# Editing an antibody Fv against a Meloidogyne protein

The target was the No apical meristem-associated C-terminal domain-containing protein from Meloidogyne, possibly one domain of it.

Target sequence: MEKALDHKLRNLKKRQQRLLQLKADNDSGEIKLDSKQIEALSKLDEIKLQIDSIEELQKLNVKQFKDYKKEMKAYERQRNKMDVGGS

Starting heavy (HC) and light (LC) variable domains, each numbered sequentially: VH: EVQLVQSGAEVKKPGESLKISCRGSGYTFTKRSIGWVRQMPGKGLEWMGIIWVEDSDIRYSPSFQGQVTISADKSINTAYLQWSSLKASDTAMYYCARIIILSEDGGFALAYWGQGTLVTVSS VL: DIQMTQSPSSLSASVGDRVTITCRASQSISNELNWYQQKPGKTPKLLIYAASTLKSGVPSRFSGSGSGTDFTLTISSLQPEDFATYYCQQNLDDEYSSFGQGTKVEIK

This is the structural model for those sequences.
């Protein structure tokens, strides 16, 4: 899951970067867009949304792992009080 | 006006290191890509690789992977091609070029070329 | 790897002739092909991109056609300044781009 999300994120970011360069060259007047390029640029908002969605999923995975670590530390403290008696 | 100005010709011996430069002007350097092309004496053009300057994403042609280092310095709008140990077979003209992107999926063209840097490696 | 094969390797033609240069890809590259001109001792110059789109400032006697594996550069009426070597380049993948071996055009 994590590797698949990283690969998808990298691919989306490269597509976004390519489209931003195409837009910049059009904005500067260096190229005129054809109909395929206009259609490609219309995807920028969708690509950004997909990137944002994957990054939110990655945040949730980090939070879940942090919560797991906290629970494990609490379990270890409780086990130590019962088994070793602390003294 | 878009310009790419490369460093001057180099005469080196085998085993020496070298770093040649390509300075871009007339456009937003950090928001574009620079490609490198080799032309050995009397031979055709060879694709070496590309750097996406903004995030320093470097993609080498398989023939050049491990043979050269492509890099850039955003603060001075300059791309570099570097050898740690030159060979006689590195004797060639080296061009940098600013890429225009034609599609979201990889289509590109080498629209603006530097004047070339001649590298001569001989004993 | 995608190999690009140009033909002919060289040709001689007279001013005013129609010149045709072909480029064949070892697998389909859609329309992802560029043409460059390099005059002796000079830097390469982009002529045509996306198989058929003429770069701004390039004379209209230059045209490109083709899709898939077979591509053609045509000079409708050769001029003395067109003496040069012409290269095709496939650009389907920015990591694995490659050039044809070149076609040298000489004026008789």
């Amino acid at each position: 899951m994590e590797k698949a999300l990283d690969h998808k994120l990298r691919n989306l970011k490269k597509r976004q970067q390519r489209l931003l360069q195409l837009k910049a060259d059009n904005d500067s007047g260096e190229i005129k867009l054809d109909s395929k390029q206009i259609e490609a640029l219309s995807k920028l908002d969708e690509i950004k949304l997909q990137i944002d969605s994957i990054e939110e999923l990655q945040k949730l995975n980090v939070k879940q792992f942090k919560d797991y670590k906290k629970e494990m530390k609490a379990y270890e403290r409780q086990r130590n009080k019962m088994d070793v008696g602390g003294s | 006006e878009v310009q790419l100005v490369q460093s001057g010709a180099e005469v080196k011996k085998p085993g020496e290191s070298l770093k040649i430069s390509c300075r871009g002007s007339g456009y937003t350097f950090t928001k574009r890509s620079i490609g490198w092309v080799r032309q050995m004496p009397g031979k055709g053009l060879e694709w070496m690789g590309i750097i996406w300057v903004e995030d320093s994403d470097i993609r080498y042609s398989p023939s050049f992977q491990g043979q050269v280092t492509i890099s850039a310095d955003k603060s001075i709008n300059t791309a570099y091609l570097q050898w740690s140990s030159l060979k006689a077979s590195d004797t060639a003209m080296y061009y940098c070029a600013r890429i225009i992107i034609l599609s979201e999926d990889g289509g590109f063209a080498l629209a603006y070329w530097g004047q070339g840097t001649l590298v001569t490696v001989s004993s | 790897d995608i190999q690009m094969t140009q033909s002919p390797s060289s040709l001689s033609a007279s001013v005013g002739d129609r010149v045709t240069i072909t480029c064949r890809a070892s697998q389909s590259i859609s329309n992802e092909l560029n043409w460059y001109q390099q005059k002796p001792g000079k830097t390469p110059k982009l002529l045509i991109y996306a198989a058929s789109t003429l770069k701004s400032g390039v004379p209209s006697r230059f045209s490109g056609s083709g899709s898939g594996t077979d591509f053609t550069l045509t000079i409708s009426s050769l001029q003395p300044e067109d003496f040069a070597t012409y290269y095709c380049q496939q650009n389907l993948d920015d990591e694995y781009s490659s050039f044809g071996q070149g076609t040298k055009v000489e004026i008789k």

Every structure here, and every gain, loss or tie, is a computational estimate rather than a measurement.

## HC CDR3

With proline in place of HC Glu104, the binder's predicted hold on the target was about unchanged. Glutamate had formed salt bridges with target Arg15 and Lys43 and rested against Leu19, whereas proline lay against Ala40 in a shifted pose. HC Asp57 also lost its bridge to target Lys14, but HC Arg32 gained one to Glu30, so new contacts may have offset the losses. The starting design remained the current lead.

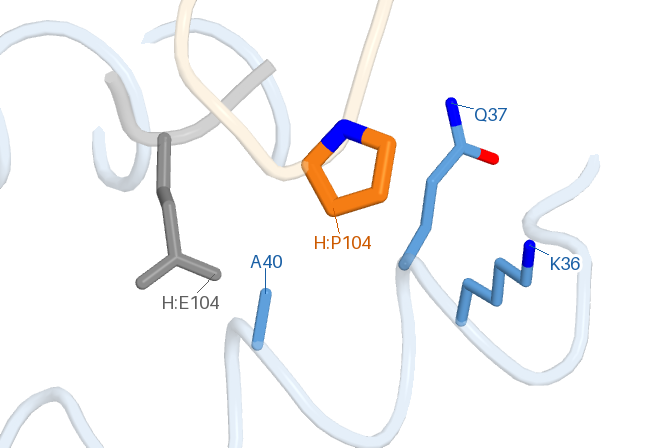
Proline in place of HC Glu104 near target Lys36, Gln37 and Ala40, with the old binder laid onto the new pose (old side chain gray, new orange, target residues blue). In every panel, a dashed line is a polar contact in that particular model; some don't hold up in repeat predictions, and the text doesn't count them.

The computed outcome for phenylalanine in place of HC Ile100, with threonine in place of both HC Ser103 and HC Tyr112, was a large loss. The original residues had only grazed the target: Ile100 at Asp25 and Ile31, Ser103 at Arg18, and Tyr112 at Glu30. The variant had no reliable pose, and no single edit could be blamed.

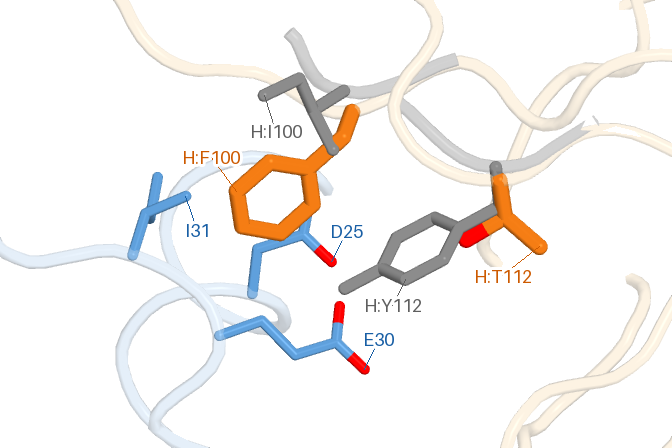
Phenylalanine at HC 100 and threonine at HC 112, laid onto the earlier pose beside target Asp25, Glu30 and Ile31.

When it came to alanine in place of HC Arg98, predicted binding got far worse. Arginine had bridged to target Asp25 and Glu30. Alanine has neither the charge nor the reach to do so, which probably explains why no convincing complex emerged.

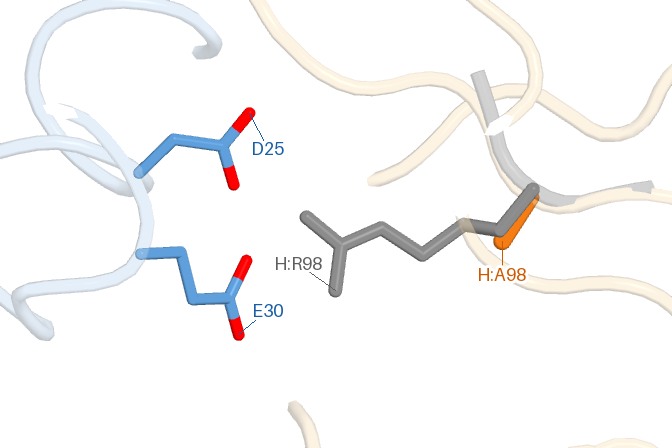
Alanine in place of HC Arg98, laid onto the earlier pose beside target Asp25 and Glu30.

With threonine in place of HC Ile100, predicted affinity was much lower than the current lead's. The pose became uncertain, although isoleucine had only brushed target Asp25 and Ile31. Such light contacts hardly explain the loss, but the position may need hydrophobic bulk to support the loop.

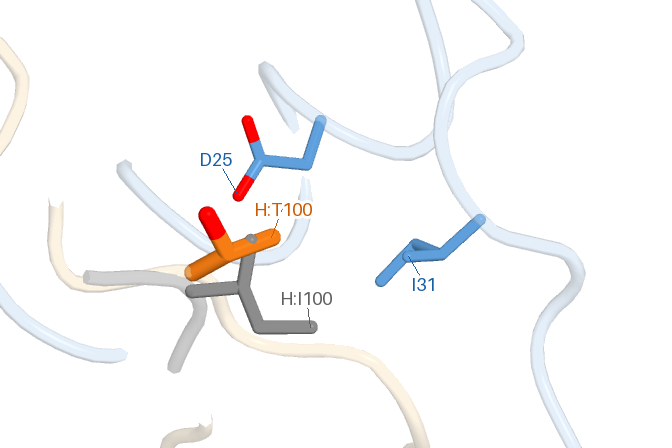
Threonine in place of HC Ile100, laid onto the earlier pose near target Asp25 and Ile31.

## HC CDR2 and the CDR3 loops

The next variant had phenylalanine in place of HC Trp52, glycine in place of HC Ser103 and serine in place of LC Asp93, and was predicted to bind tighter. Tryptophan had covered target Lys14, Gln17, Arg18 and Gln21, while the smaller ring kept the first two. Gly103 lightly touched target Leu19 and Leu22 as well as Arg18, and LC 93 made no lasting contact in either form.

The HC Glu104 backbone gained a hydrogen bond to target Arg18, perhaps because glycine let the loop settle differently. No edit could be credited alone, and all three entered the current lead.

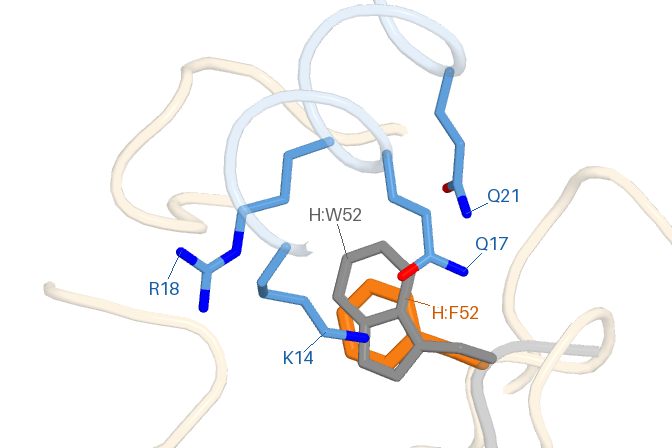
Phenylalanine in place of HC Trp52, with target Lys14, Gln17, Arg18 and Gln21.

With aspartate in place of HC Glu54 and tryptophan in place of HC Tyr112, the modelled hold stayed about the same. Asp54 turned a faint contact with target Gln17 into a hydrogen bond, and Trp112 extended the ring's packing from target Glu30 to Ile31. Losses elsewhere may have cancelled these gains, including the HC Asp55 bridge to target Lys14 and the HC Leu102 backbone bond to Gln37. Neither edit was kept.

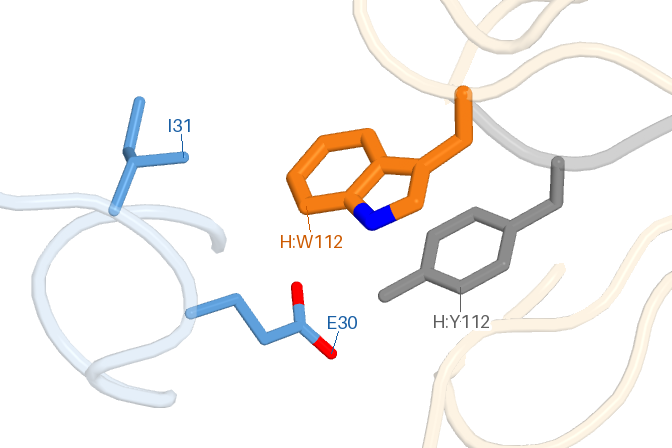
Tryptophan in place of HC Tyr112, with target Glu30 and Ile31.

## The middle of HC CDR3 and its neighbours

For tyrosine in place of HC Asp105, the computed outcome was a gain. Aspartate had scarcely reached target Arg18, whereas tyrosine lay against Arg15 and hydrogen-bonded to it. An aromatic ring suits arginine's long, flat-ended side chain. The backbones of HC Gly103, Gly106 and Gly107 also gained hydrogen bonds to target Arg18, and HC Arg59 was no longer close to that like charge.

Together these changes apparently outweighed two lost salt bridges, from HC Asp55 to target Lys14 and from HC Arg98 to target Glu30. This variant became the current lead.

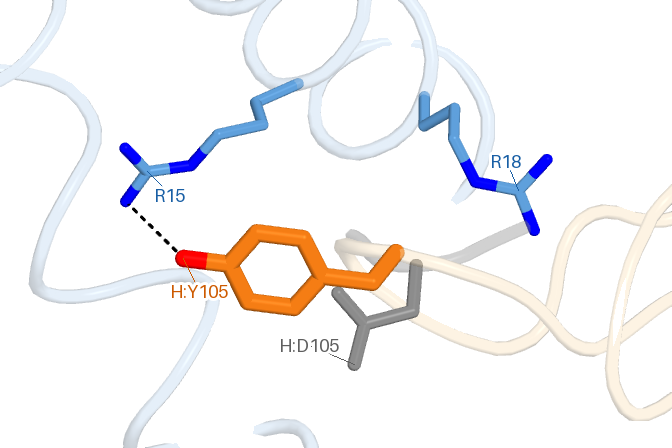
Tyrosine in place of HC Asp105, with target Arg15 and Arg18.

As for arginine in place of HC Gly106, predicted binding stayed about where it was. Both residues bonded to target Arg18 through the backbone, so the new side chain seemed to add little. Glycine was retained.

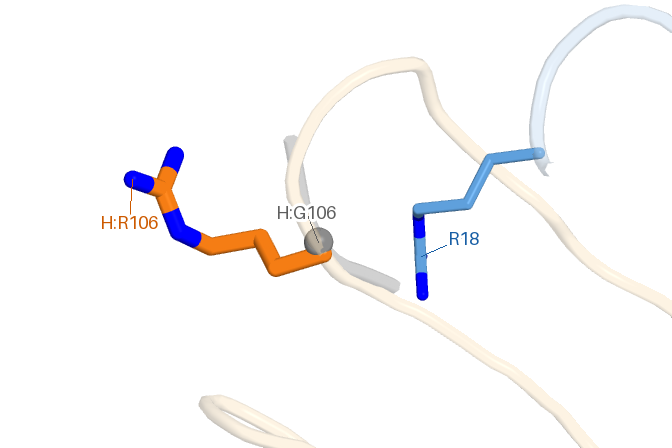
Arginine in place of HC Gly106, with target Arg18.

With glutamate in place of HC Asp57, threonine in place of HC Ile101 and leucine in place of HC Gly106, predicted affinity was far lower. Asp57 had bridged to target Lys14, Ile101 had packed against Arg18 and Gln21, and the Gly106 backbone had bonded to Arg18. No dependable pose remained to show which edit mattered. Since HC 106 had tolerated arginine, added size there was unlikely to be the whole cause.

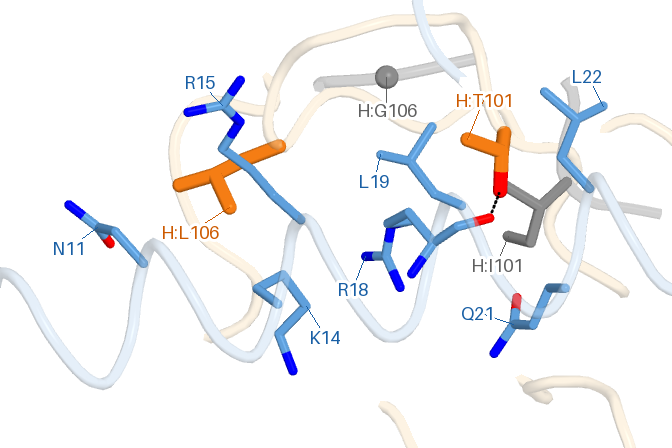
Threonine at HC 101 and leucine at HC 106, with target Asn11, Lys14, Arg15, Arg18, Leu19, Gln21 and Leu22.

## The surface from target Gln21 to Ile31

Set against the current lead, the variant with threonine in place of HC Ser33 and phenylalanine in place of HC Ile100 was predicted to bind tighter. Threonine preserved the hydroxyl group and the hydrogen bond to target Gln21. Isoleucine had by now been packing against target Glu30 and Ile31, and the broader phenylalanine covered Asp25 too. Both recently lost salt bridges returned, and LC Tyr49 bonded to the backbone of target Lys32.

The pair was carried forward, with the credit shared. Phenylalanine's earlier poor showing may therefore have reflected its companion edits or the different surrounding sequence.

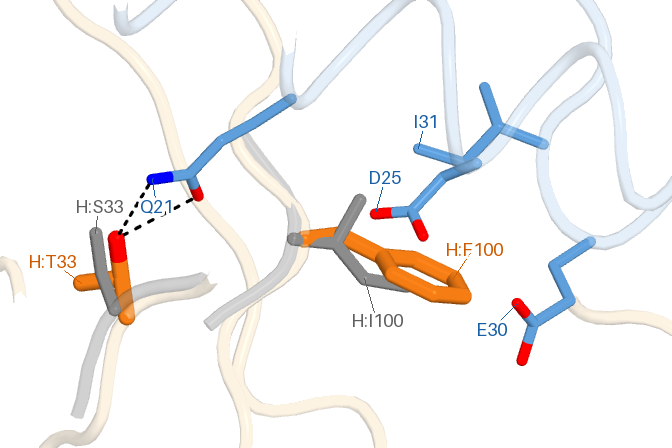
Threonine at HC 33 and phenylalanine at HC 100, with target Gln21, Asp25, Glu30 and Ile31.

## The LC loops and flanking HC positions

With alanine in place of HC Thr30, tyrosine in place of LC Glu32 and leucine in place of LC Tyr96, the predicted hold was essentially unchanged. None of the old residues had a persistent target contact. Tyr32 now skimmed target Lys36 and HC Arg32 packed against target Gln21, apparently to little effect. The current lead stood.

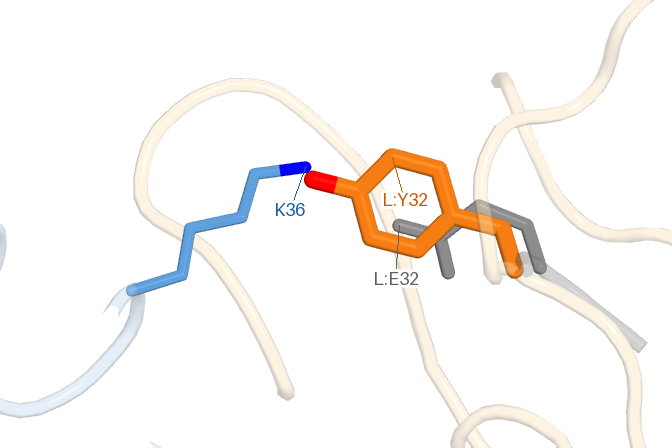
Tyrosine in place of LC Glu32, with target Lys36.

For leucine in place of LC Tyr96 alone, the computed outcome was a wash. Neither side chain steadily engaged the target, and tyrosine stayed.

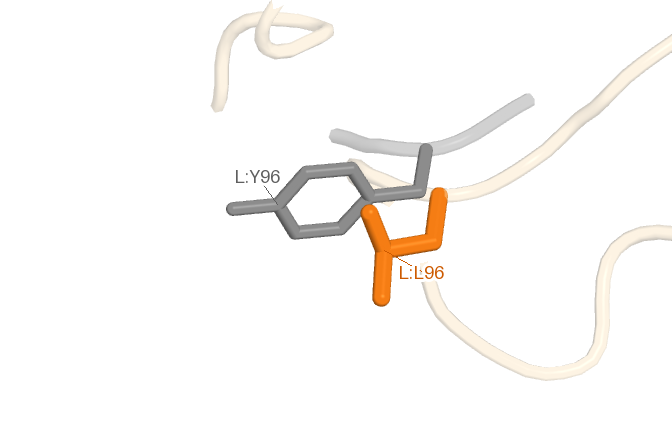
Leucine in place of LC Tyr96, with no target residue close enough to draw.

When it came to valine in place of LC Ile29, modelled binding hardly moved. Neither residue held a target contact. Nearby LC Glu32 gained a salt bridge to target Lys36, but with no evident benefit, and the edit was dropped.

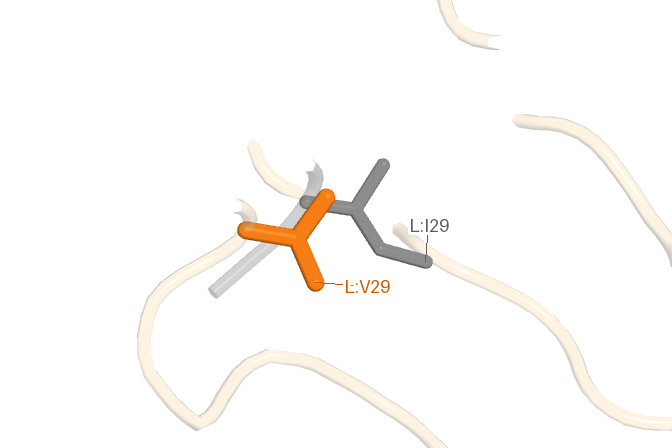
Valine in place of LC Ile29, with no target residue in drawing range.

With threonine in place of HC Ile58, predicted affinity roughly matched the current lead's. This CDR2 position made no sustained target contact before or after, so isoleucine remained.

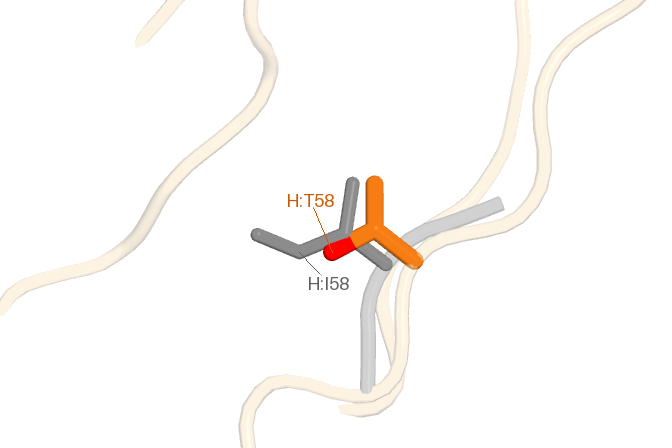
Threonine in place of HC Ile58, with no target residue near enough to show.

The variant with only tyrosine in place of LC Glu32 was predicted to bind about as well as the current lead. Where glutamate had no regular partner, the ring again just reached target Lys36, probably too lightly to matter. It was not adopted.

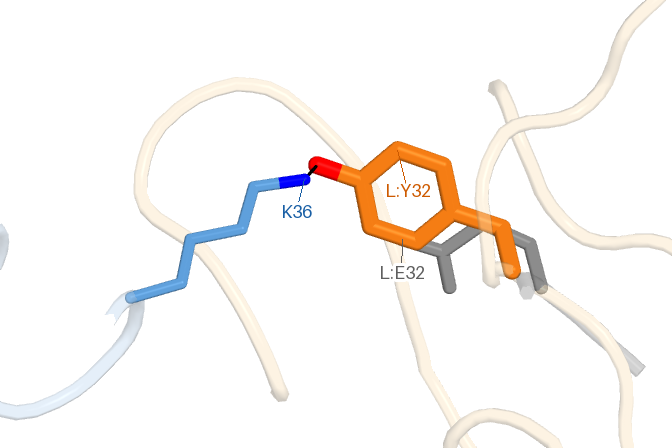
Tyrosine in place of LC Glu32 on its own, with target Lys36.

## HC CDR1 and LC CDR2

With threonine in place of HC Arg32, the predicted hold was far weaker. Arginine had formed a salt bridge with target Asp25, which short, neutral threonine cannot make, and no trustworthy pose was found. As with HC Arg98, removing a positive partner of Asp25 seemed to undermine the whole complex.

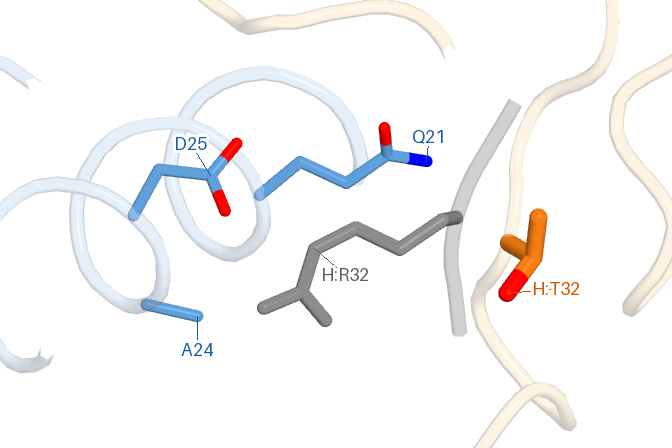
Threonine in place of HC Arg32, laid onto the earlier pose beside target Gln21, Ala24 and Asp25.

For arginine in place of LC Lys55, the computed outcome was a tie. The charge was conserved, and neither residue kept contact with the target. LC Tyr49 gained packing against target Ile31 without a clear payoff, so lysine stayed.

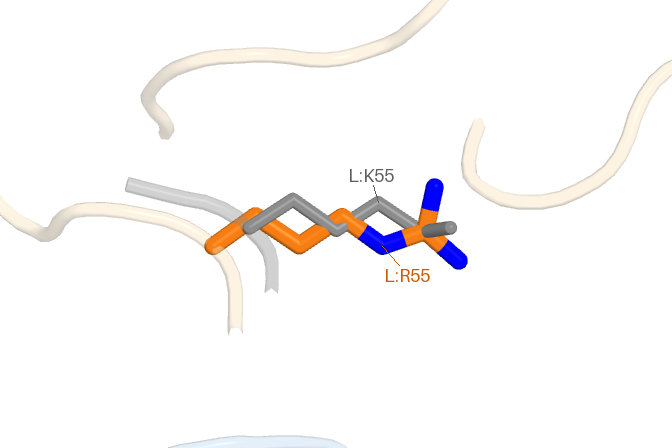
Arginine in place of LC Lys55, with no target residue close enough to draw.

## What this target wants from a binder

The best design carried HC Thr33, Phe52, Phe100, Gly103 and Tyr105, plus LC Ser93. It was predicted to bind far better than the starting design, with a confidently modelled interface.

Final sequences: VH: EVQLVQSGAEVKKPGESLKISCRGSGYTFTKRTIGWVRQMPGKGLEWMGIIFVEDSDIRYSPSFQGQVTISADKSINTAYLQWSSLKASDTAMYYCARIFILGEYGGFALAYWGQGTLVTVSS VL: DIQMTQSPSSLSASVGDRVTITCRASQSISNELNWYQQKPGKTPKLLIYAASTLKSGVPSRFSGSGSGTDFTLTISSLQPEDFATYYCQQNLSDEYSSFGQGTKVEIK

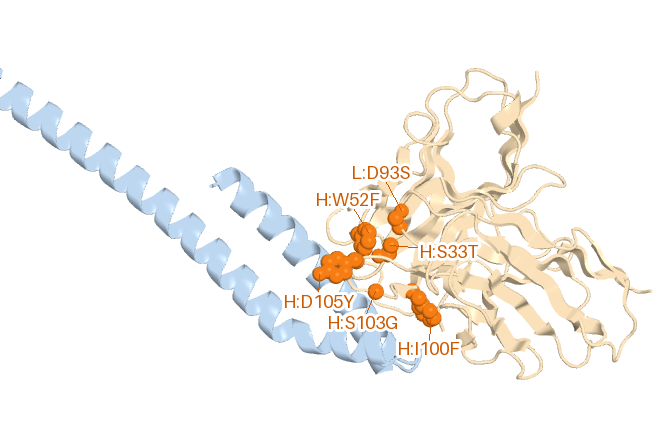
The final complex, with the target pale blue, the binder pale orange and side chains that differ from the start as orange spheres.

The predictions favored an interface carried mainly by the HC. At its acidic end, the target was best served by arginines at HC 32 and 98, both pairing with Asp25 and the latter also with Glu30. Beside them, HC 100 called for a bulky hydrophobic side chain against target Ile31, while a small hydroxyl-bearing residue at HC 33 suited target Gln21.

The basic end took a mix of acids, rings and backbone. HC Asp55, Asp57 and Phe52 met target Lys14, and HC Tyr105 and Glu104 met Arg15, although that glutamate was replaceable in the starting design. Target Arg18 was held by HC Ile101, LC Asp94 and the glycine-rich HC CDR3 backbone.

The predictions argued against removing either arginine facing target Asp25 or putting a small polar residue at HC 100. They also urged caution with the combined edits at HC 103 and 112, and at HC 57, 101 and 106, whose individual effects were unresolved. Edits at positions without steady contacts offered little on their own, even when a new contact appeared nearby.